# A nanobody against YjbR, edit by edit

The starting design is a 119-residue nanobody that sits across helices and strands of its target, the putative bacterial cytoplasmic protein YjbR.

Target sequence: MFFKIGGKIFMLSSELRGVPFINLKSDPQKSLLNQQIYPSIKPGYHMNKKHWISVYPGEEISEALLRDLINDSWNLVVDGLAKRDQKRLRPDSTVNQ

Starting binder: EVQLVESGGGVVQPGGSLRLSCAASGSTSSIFITYWYRQAAGIERELIATINSNGRTNYVDSVKGRFTISRDNSENTMYLQMNSLRAEDTGLYYCAALTARGFIVKFYWGQGTLVTVSS

Predicted starting complex, target first:
């Protein structure tokens, strides 16, 4: 299942061989760090692996961590929308305030 | 499970204002992102505003500067303040919610509230 904001995917919820997982957009440097810290966080499954992670169930994946990761993905996508809108519609006047 | 009920729709003149409410009940602590959509006759439902759990908002260009989404956490209610209304804002307005409990993610719709902008 795809979840979108402004026509852009920020989260995919799916299963791999009966195991649920969530794909999320992530900052490349944070993605690499999280993959080193959390075994259940891996490069994005069927997504751009630099900007996407896959989060699988694991004891180290708390509800709070998962919510933070989802929020980060949402914020990254929204930030991209604001920049795109500024560039296409009002490149000189669209500083998001 | 979450239930969403919109209210505050009505008839208003161009240039007027209206405030919509979206009251949530049920497993409201699982609500993560809330949305306002609208649907004009003969057109597909369009996303117009969102607010995430951290209070960050986003709007489509057609409503930026005129509409404001907000939340009252003590009442589990989301609002859409609509100012400088235009005839093209006429439509059925829906709230929606994305919930997350672990890896179970669900999307819920309200029933809609009608907004008519006419002289």
């Amino acid at each position: 299942m795809f979840f979108k904001i402004g026509g852009k995917i920020f989260m995919l919820s799916s299963e791999l061989r009966g195991v649920p997982f969530i794909n999320l957009k992530s900052d490349p440097q944070k993605s690499l760090l999280n993959q080193q810290i959390y075994p259940s966080i891996k490069p994005g499954y069927h997504m751009n692996k630099k900007h996407w992670i896959s989060v699988y169930p694991g004891e180290e994946i708390s509800e709070a961590l998962l919510r933070d990761l989802i929020n980060d993905s949402w914020n990254l996508v929204v930030d991209g929308l604001a920049k795109r809108d500024q560039k296409r519609l009002r490149p000189d006047s669209t500083v998001n305030q | 499970e979450v239930q969403l009920v919109e209210s505050g729709g009505g008839v208003v003149q161009p240039g007027g204002s209206l405030r919509l409410s979206c009251a949530a009940s049920g497993s409201t602590s699982s609500i993560f992102i809330t949305y306002w959509y609208r649907q004009a006759a003969g057109i597909e439902r369009e996303l117009i505003a969102t607010i995430n759990s951290n209070g960050r908002t986003n709007y489509v260009d057609s409503v930026k500067g005129r509409f404001t989404i907000s939340r009252d956490n003590s009442e589990n209610t989301m609002y859409l303040q609509m100012n400088s209304l235009r005839a093209e804002d006429t439509g059925l307005y829906y709230c929606a919610a994305l919930t997350a409990r672990g890896f179970i993610v669900k999307f819920y719709w309200g029933q809609g509230t009608l907004v008519t902008v006419s002289s």

Numbering is sequential along each chain and follows no antibody scheme. CDR1 and CDR2 lie along the target helix carrying R67, N71 and W74, while framework L47 rests on target I5. CDR3 covers the strands around target F3 and M11 and tucks F103 into a largely hydrophobic pocket. All structures and outcomes here come from comparing computed interfaces, and none is measured. Each round is judged against the template, the best design up to that point.

## CDR1 and CDR3 over the strands

Round 1 tries I33M, at a CDR1 residue resting on target F10 and W74. With this edit, the binder likely ranks alongside the template, which stays as it is. Methionine keeps both partners and presumably does much the same hydrophobic job, though a few other contacts shift.

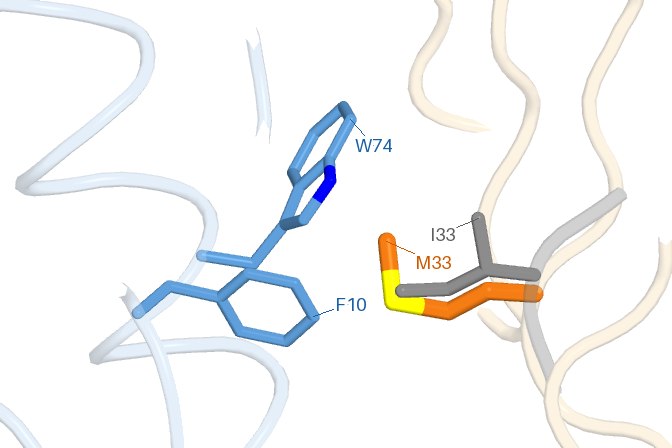
I33M beside target F10 and W74, with the old side chain gray, the new one orange and target residues blue. Dashes in these pictures mark polar contacts in a single prediction; some don't hold up in repeat predictions, and the text doesn't count them.

Round 2 combines Y35A and F103D. Binder Y35 only grazes target F10, whereas F103 sits among target P20, F21, I22, V55, Y56, P57, I61 and L66. The predicted interface is worse than the template's, and both edits are dropped. The variant has no reliable placement. Burying a carboxylate in that pocket is a plausible cause, but the two edits cannot be separated.

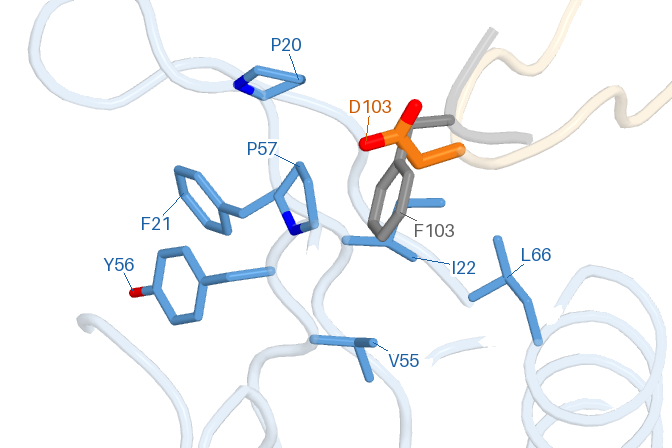
F103D, laid onto the earlier design's pose, among target residues including P20, I22, V55 and L66.

## Along the helix and across CDR3

Round 3 makes S53G in CDR2, where serine hydrogen-bonds to target N71. The variant is expected to bind more strongly, and it becomes the template. Glycine bonds to N71 through its backbone, and its conformational freedom may let the turn settle against the helix. Binder T50 also picks up target W74, although some contacts elsewhere are lost.

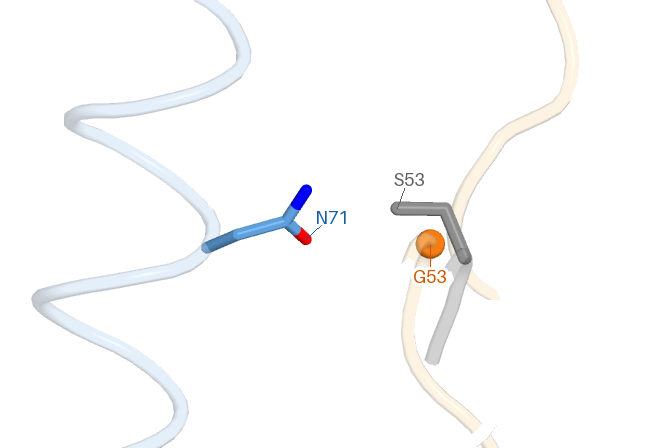
S53G next to target N71.

Round 4 tests L98D, replacing a CDR3 leucine that lies against target F3 and M11. The modelled binder appears to hold the target more tightly, so the edit is kept. Aspartate merely brushes target F3 and F10, which does not explain the gain. The benefit may be indirect, since binder V105 now reaches target M11 and binder S29 regains a backbone hydrogen bond to target R67.

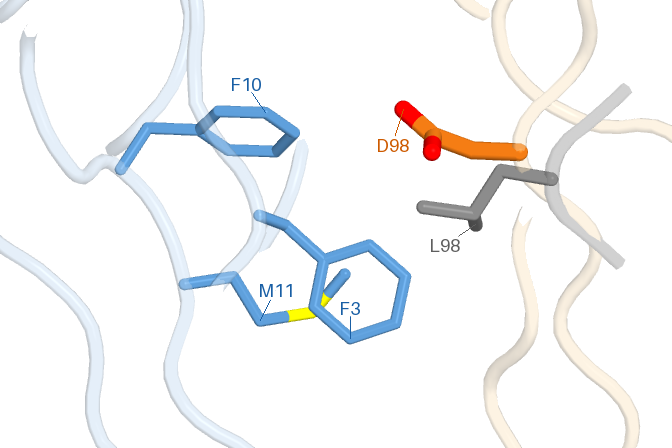
L98D with target F3, F10 and M11.

Round 5 pairs N58H with A100L. Binder N58 touches target V78, and A100 makes a backbone hydrogen bond to target R67. Carrying both, the binder is predicted to attach more firmly, and both go forward. Histidine spreads over target I5, W74, V78 and L81, while leucine keeps the backbone bond and adds target E63 and L66. Larger side chains probably cover more nonpolar surface, though neither can be credited alone.

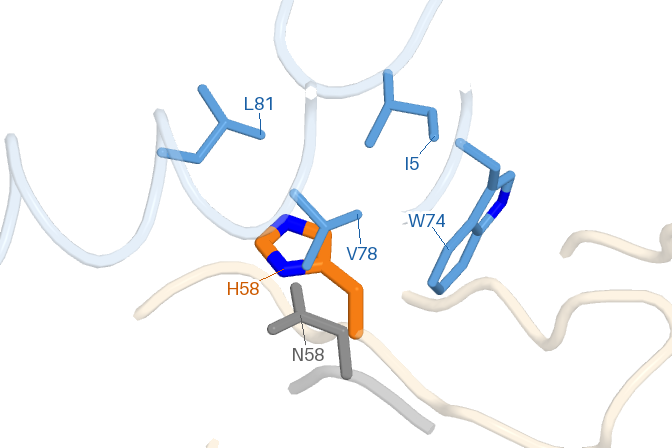
N58H among target I5, W74, V78 and L81.

Round 6 brings F32I to CDR1, where the ring leans on target I70. The binder likely ranks above the template and replaces it. Isoleucine touches both R67 and I70 of the target, while CDR3 gives up contacts with target E63. A compact, branched side chain may fit this stretch of helix better than a ring.

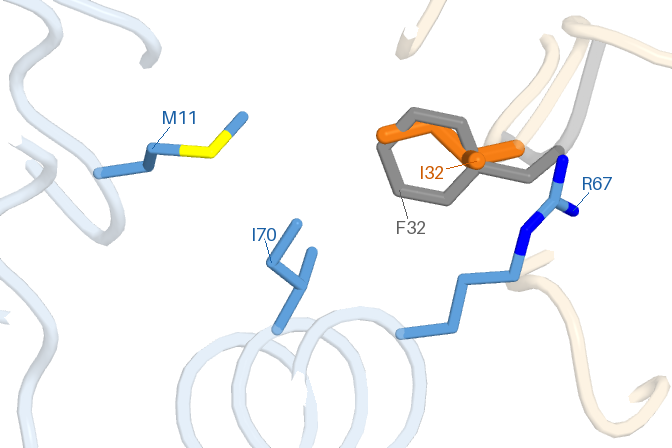
F32I with target M11, R67 and I70.

## The CDR3 tip and the CDR1 rim

Round 7 joins F103M and V105S. Binder F103 occupies its pocket, and V105 covers target F3, M11, S13 and I22. The computed interface is far worse than the template's, and the pair is discarded. Methionine loses target I22, I61 and L66, and serine retains only F3. Hydrophobic packing thins at both sites, so either edit or both could be responsible.

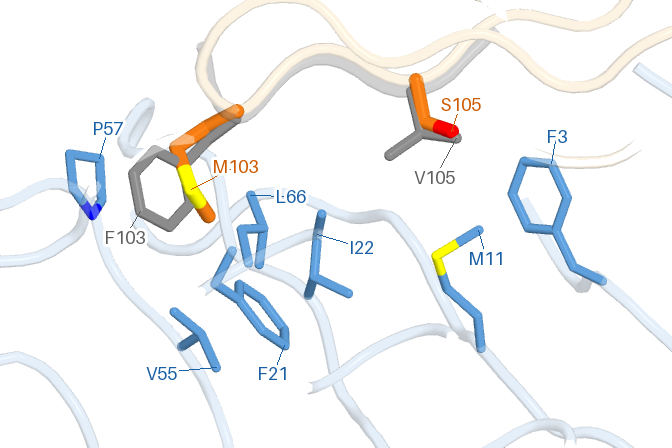
F103M and V105S among target residues including F3, M11, I22, V55 and L66.

Round 8 tries S30Y, at a CDR1 serine that just skims target R67. Predicted binding is on par with the template, so serine stays. Tyrosine makes equally little contact with R67, suggesting that its ring finds nothing to cover.

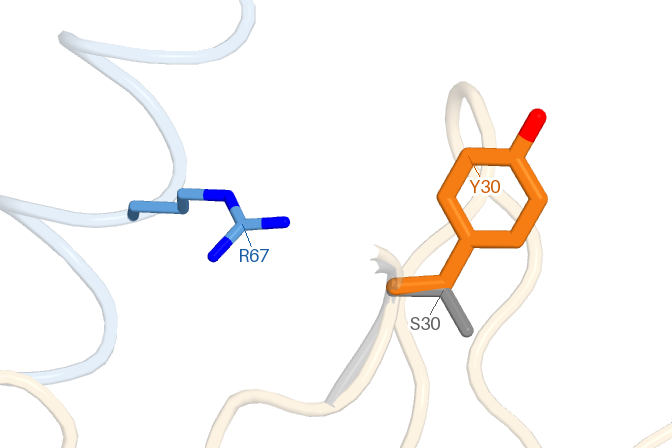
S30Y near target R67.

Round 9 makes S30I at the same serine beside target R67. The modelled binder appears to bind less tightly, and the edit is dropped. Isoleucine reaches target E63, but binder S29 and I32 lose their contacts with R67, and binder N54 loses its hydrogen bond to target N71. Since tyrosine is tolerated, branching near the backbone is a likelier problem than size.

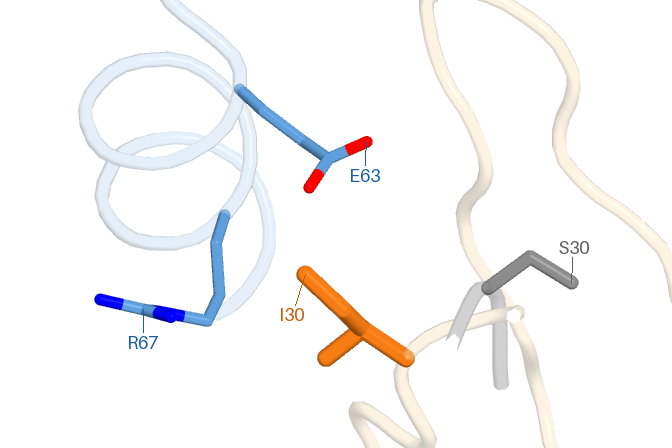
S30I with target E63 and R67.

Round 10 tests V105E, at the valine seated on target F3, M11, S13 and I22. Carrying it, the binder is expected to attach far less firmly, so valine remains. No dependable binding geometry emerges, leaving no new contacts to inspect. Presumably glutamate would have to shed water on a mostly nonpolar patch that offers no opposite charge.

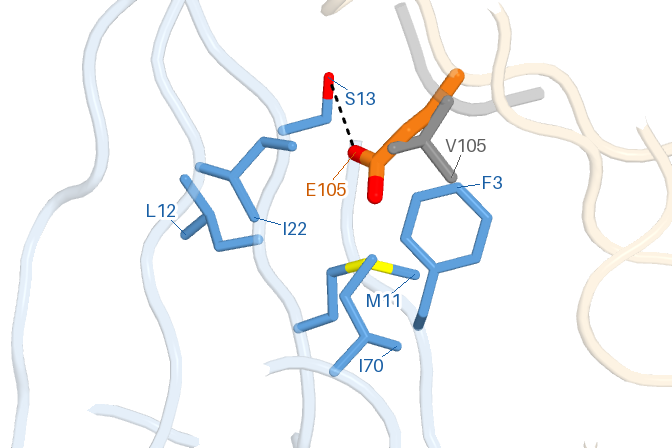
V105E with target F3, M11, L12, S13, I22 and I70.

## Around W74 and back to the pocket

Round 11 makes N54G, removing a CDR2 side chain that lies against target N71 and hydrogen-bonds to it. The binder likely ranks level with the template, which is retained. Glycine hardly meets N71, so the bond seems to add little, perhaps because water can replace it.

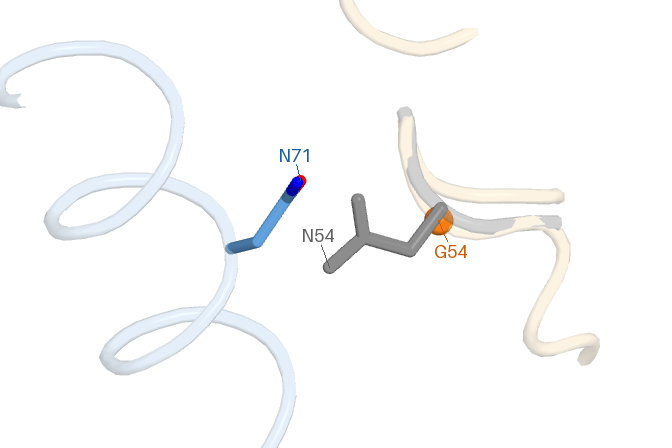
N54G beside target N71.

Round 12 tries T50I, where the CDR2 threonine sits against target W74. The predicted interface is far worse, and the edit is set aside. Isoleucine contacts both W74 and I5 of the target, while binder L47 loses I5. The larger side chain may crowd this junction, but the contacts alone do not account for so large a drop.

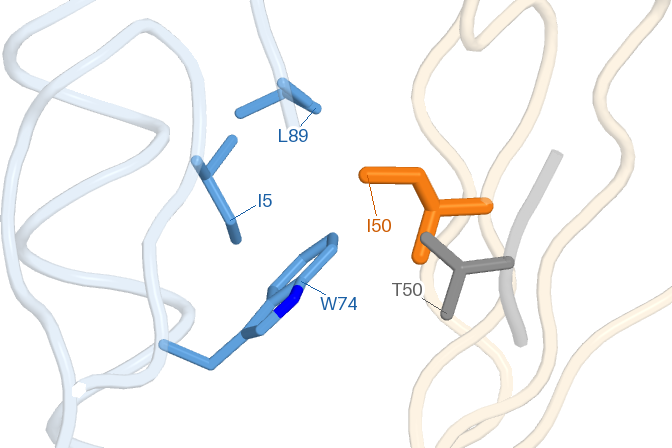
T50I with target I5, W74 and L89.

Round 13 combines Y35R and F103T. Binder Y35 lightly brushes target K4 and F10, and F103 fills the pocket between target P20 and L66. The variant is predicted to bind far more weakly, and neither edit is kept. It cannot be placed with confidence. Threonine is probably too small and polar for the pocket, although the new arginine may contribute.

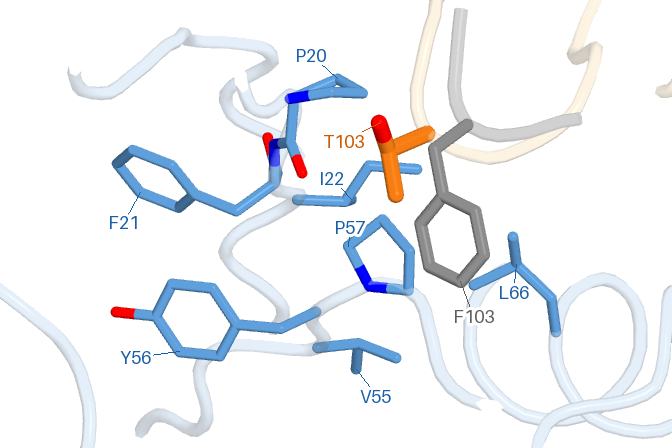
F103T, laid onto the earlier design's pose, among target residues including P20, I22, Y56 and L66.

Round 14 revisits I33M on the current template, where isoleucine still lies on target F10 and W74. The modelled binder appears to bind less tightly, so isoleucine stays. Methionine again keeps both partners, while target I5 trades binder L47 for H58. The edit is neutral in round 1, so the intervening changes may leave less room for a longer side chain.

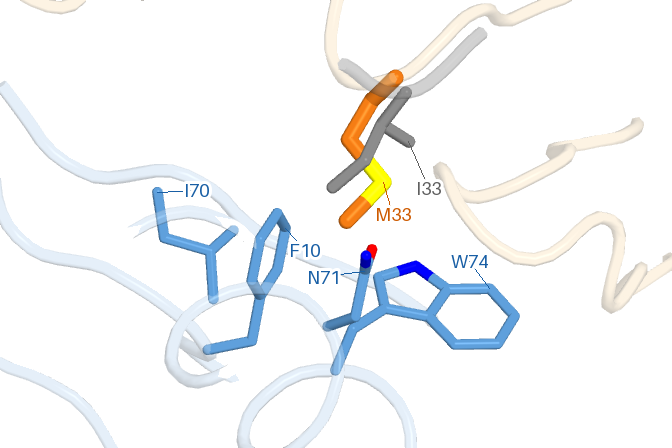
I33M among target F10, I70, N71 and W74.

## The flanks of the helix

Round 15 pairs S30G with I31L, at two CDR1 residues in only glancing contact with target R67. Carrying both, the binder is predicted to attach about as firmly, and the template stands. Glycine remains marginal, while L31 makes a backbone hydrogen bond to R67, and CDR3 adds contacts with target F3, S13 and I70. These additions apparently bring little net benefit.

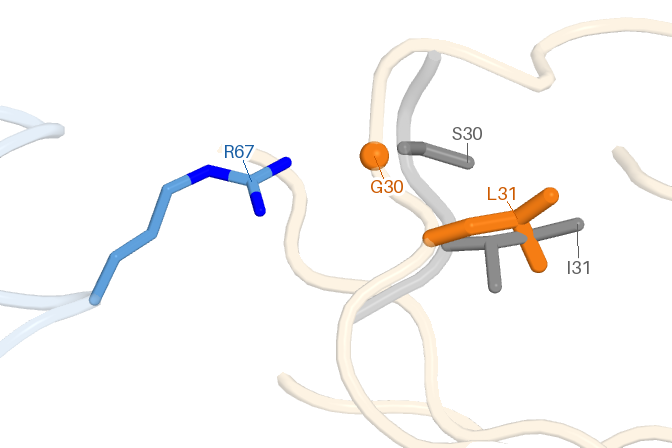
S30G and I31L near target R67.

Round 16 tests R56A. This CDR2 arginine lies on target W74, hydrogen-bonds to N75 and forms a salt bridge with D79. The binder likely ranks alongside the template, and the edit is not adopted. Alanine keeps only the W74 contact. The polar interactions may do little more than repay the cost of desolvating and ordering an arginine.

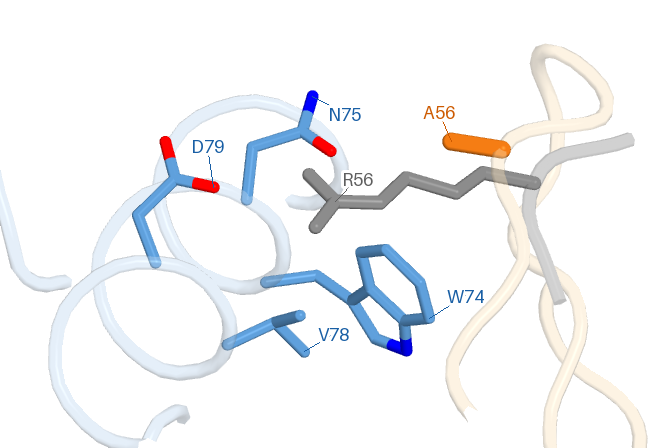
R56A with target W74, N75, V78 and D79.

Round 17 makes N54L, at the asparagine bonded to target N71. The computed interface is about equal to the template's, so asparagine stays. Leucine rests against N71 without a hydrogen bond. Together with the glycine variant, this suggests a position fairly indifferent to size and polarity.

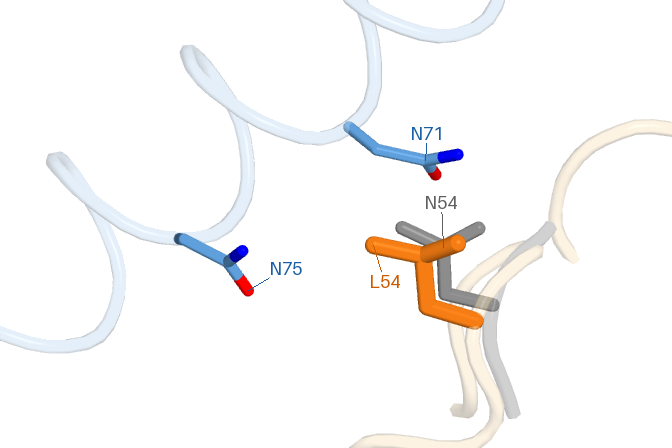
N54L beside target N71 and N75.

Round 18 tries S29W, at a CDR1 serine with a backbone hydrogen bond to target R67. The variant is expected to bind more weakly and is not kept. Tryptophan finds no lasting partner, binder L47 leaves target I5, and binder N54 loses its bond to target N71, although CDR3 regains target E63. The bulky ring may shift the loop and, with it, the binder's seating.

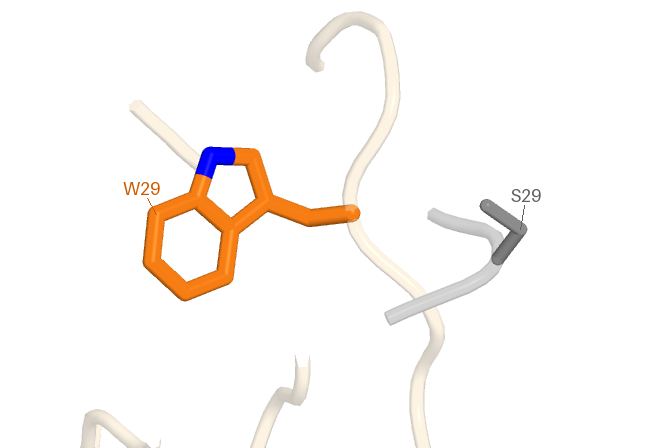
S29W, with the old binder laid onto the new pose and no target residues drawn.

## The whole interface

The best design is the template from round 6, carrying F32I, S53G, N58H, L98D and A100L. It ranks far above the start in the predictions, and its interface is modelled with confidence.

Final binder: EVQLVESGGGVVQPGGSLRLSCAASGSTSSIIITYWYRQAAGIERELIATINGNGRTHYVDSVKGRFTISRDNSENTMYLQMNSLRAEDTGLYYCAADTLRGFIVKFYWGQGTLVTVSS

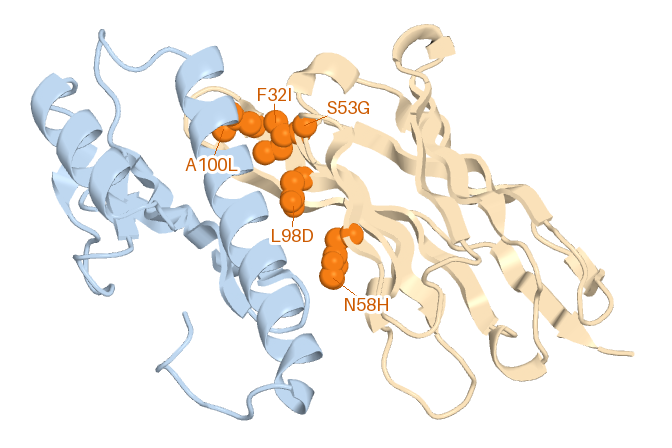
The final complex, with the target pale blue, the binder pale orange and side chains that differ from the start as orange spheres.

Over the target's strands, the predictions favor hydrophobic CDR3 side chains: a compact valine at binder position 105 and phenylalanine at 103, though F103 is only ever changed alongside another residue. Position 98 is an exception, preferring aspartate to leucine for reasons the contacts leave unclear.

Along the helix, they favor isoleucines at binder positions 32 and 33, the small threonine at 50 against target W74, and glycine at 53 against target N71. Binder H58 and L100 are favored as a pair, extending the packing toward target L81 and L66. The polar contacts of binder N54 and R56 each appear dispensable.

The changes to avoid, by these predictions, are above all a negative charge at 105, isoleucine at 50 and the paired edits that remove the ring at 103. Tryptophan at 29, isoleucine at 30 and, in the final setting, methionine at 33 are also disfavored.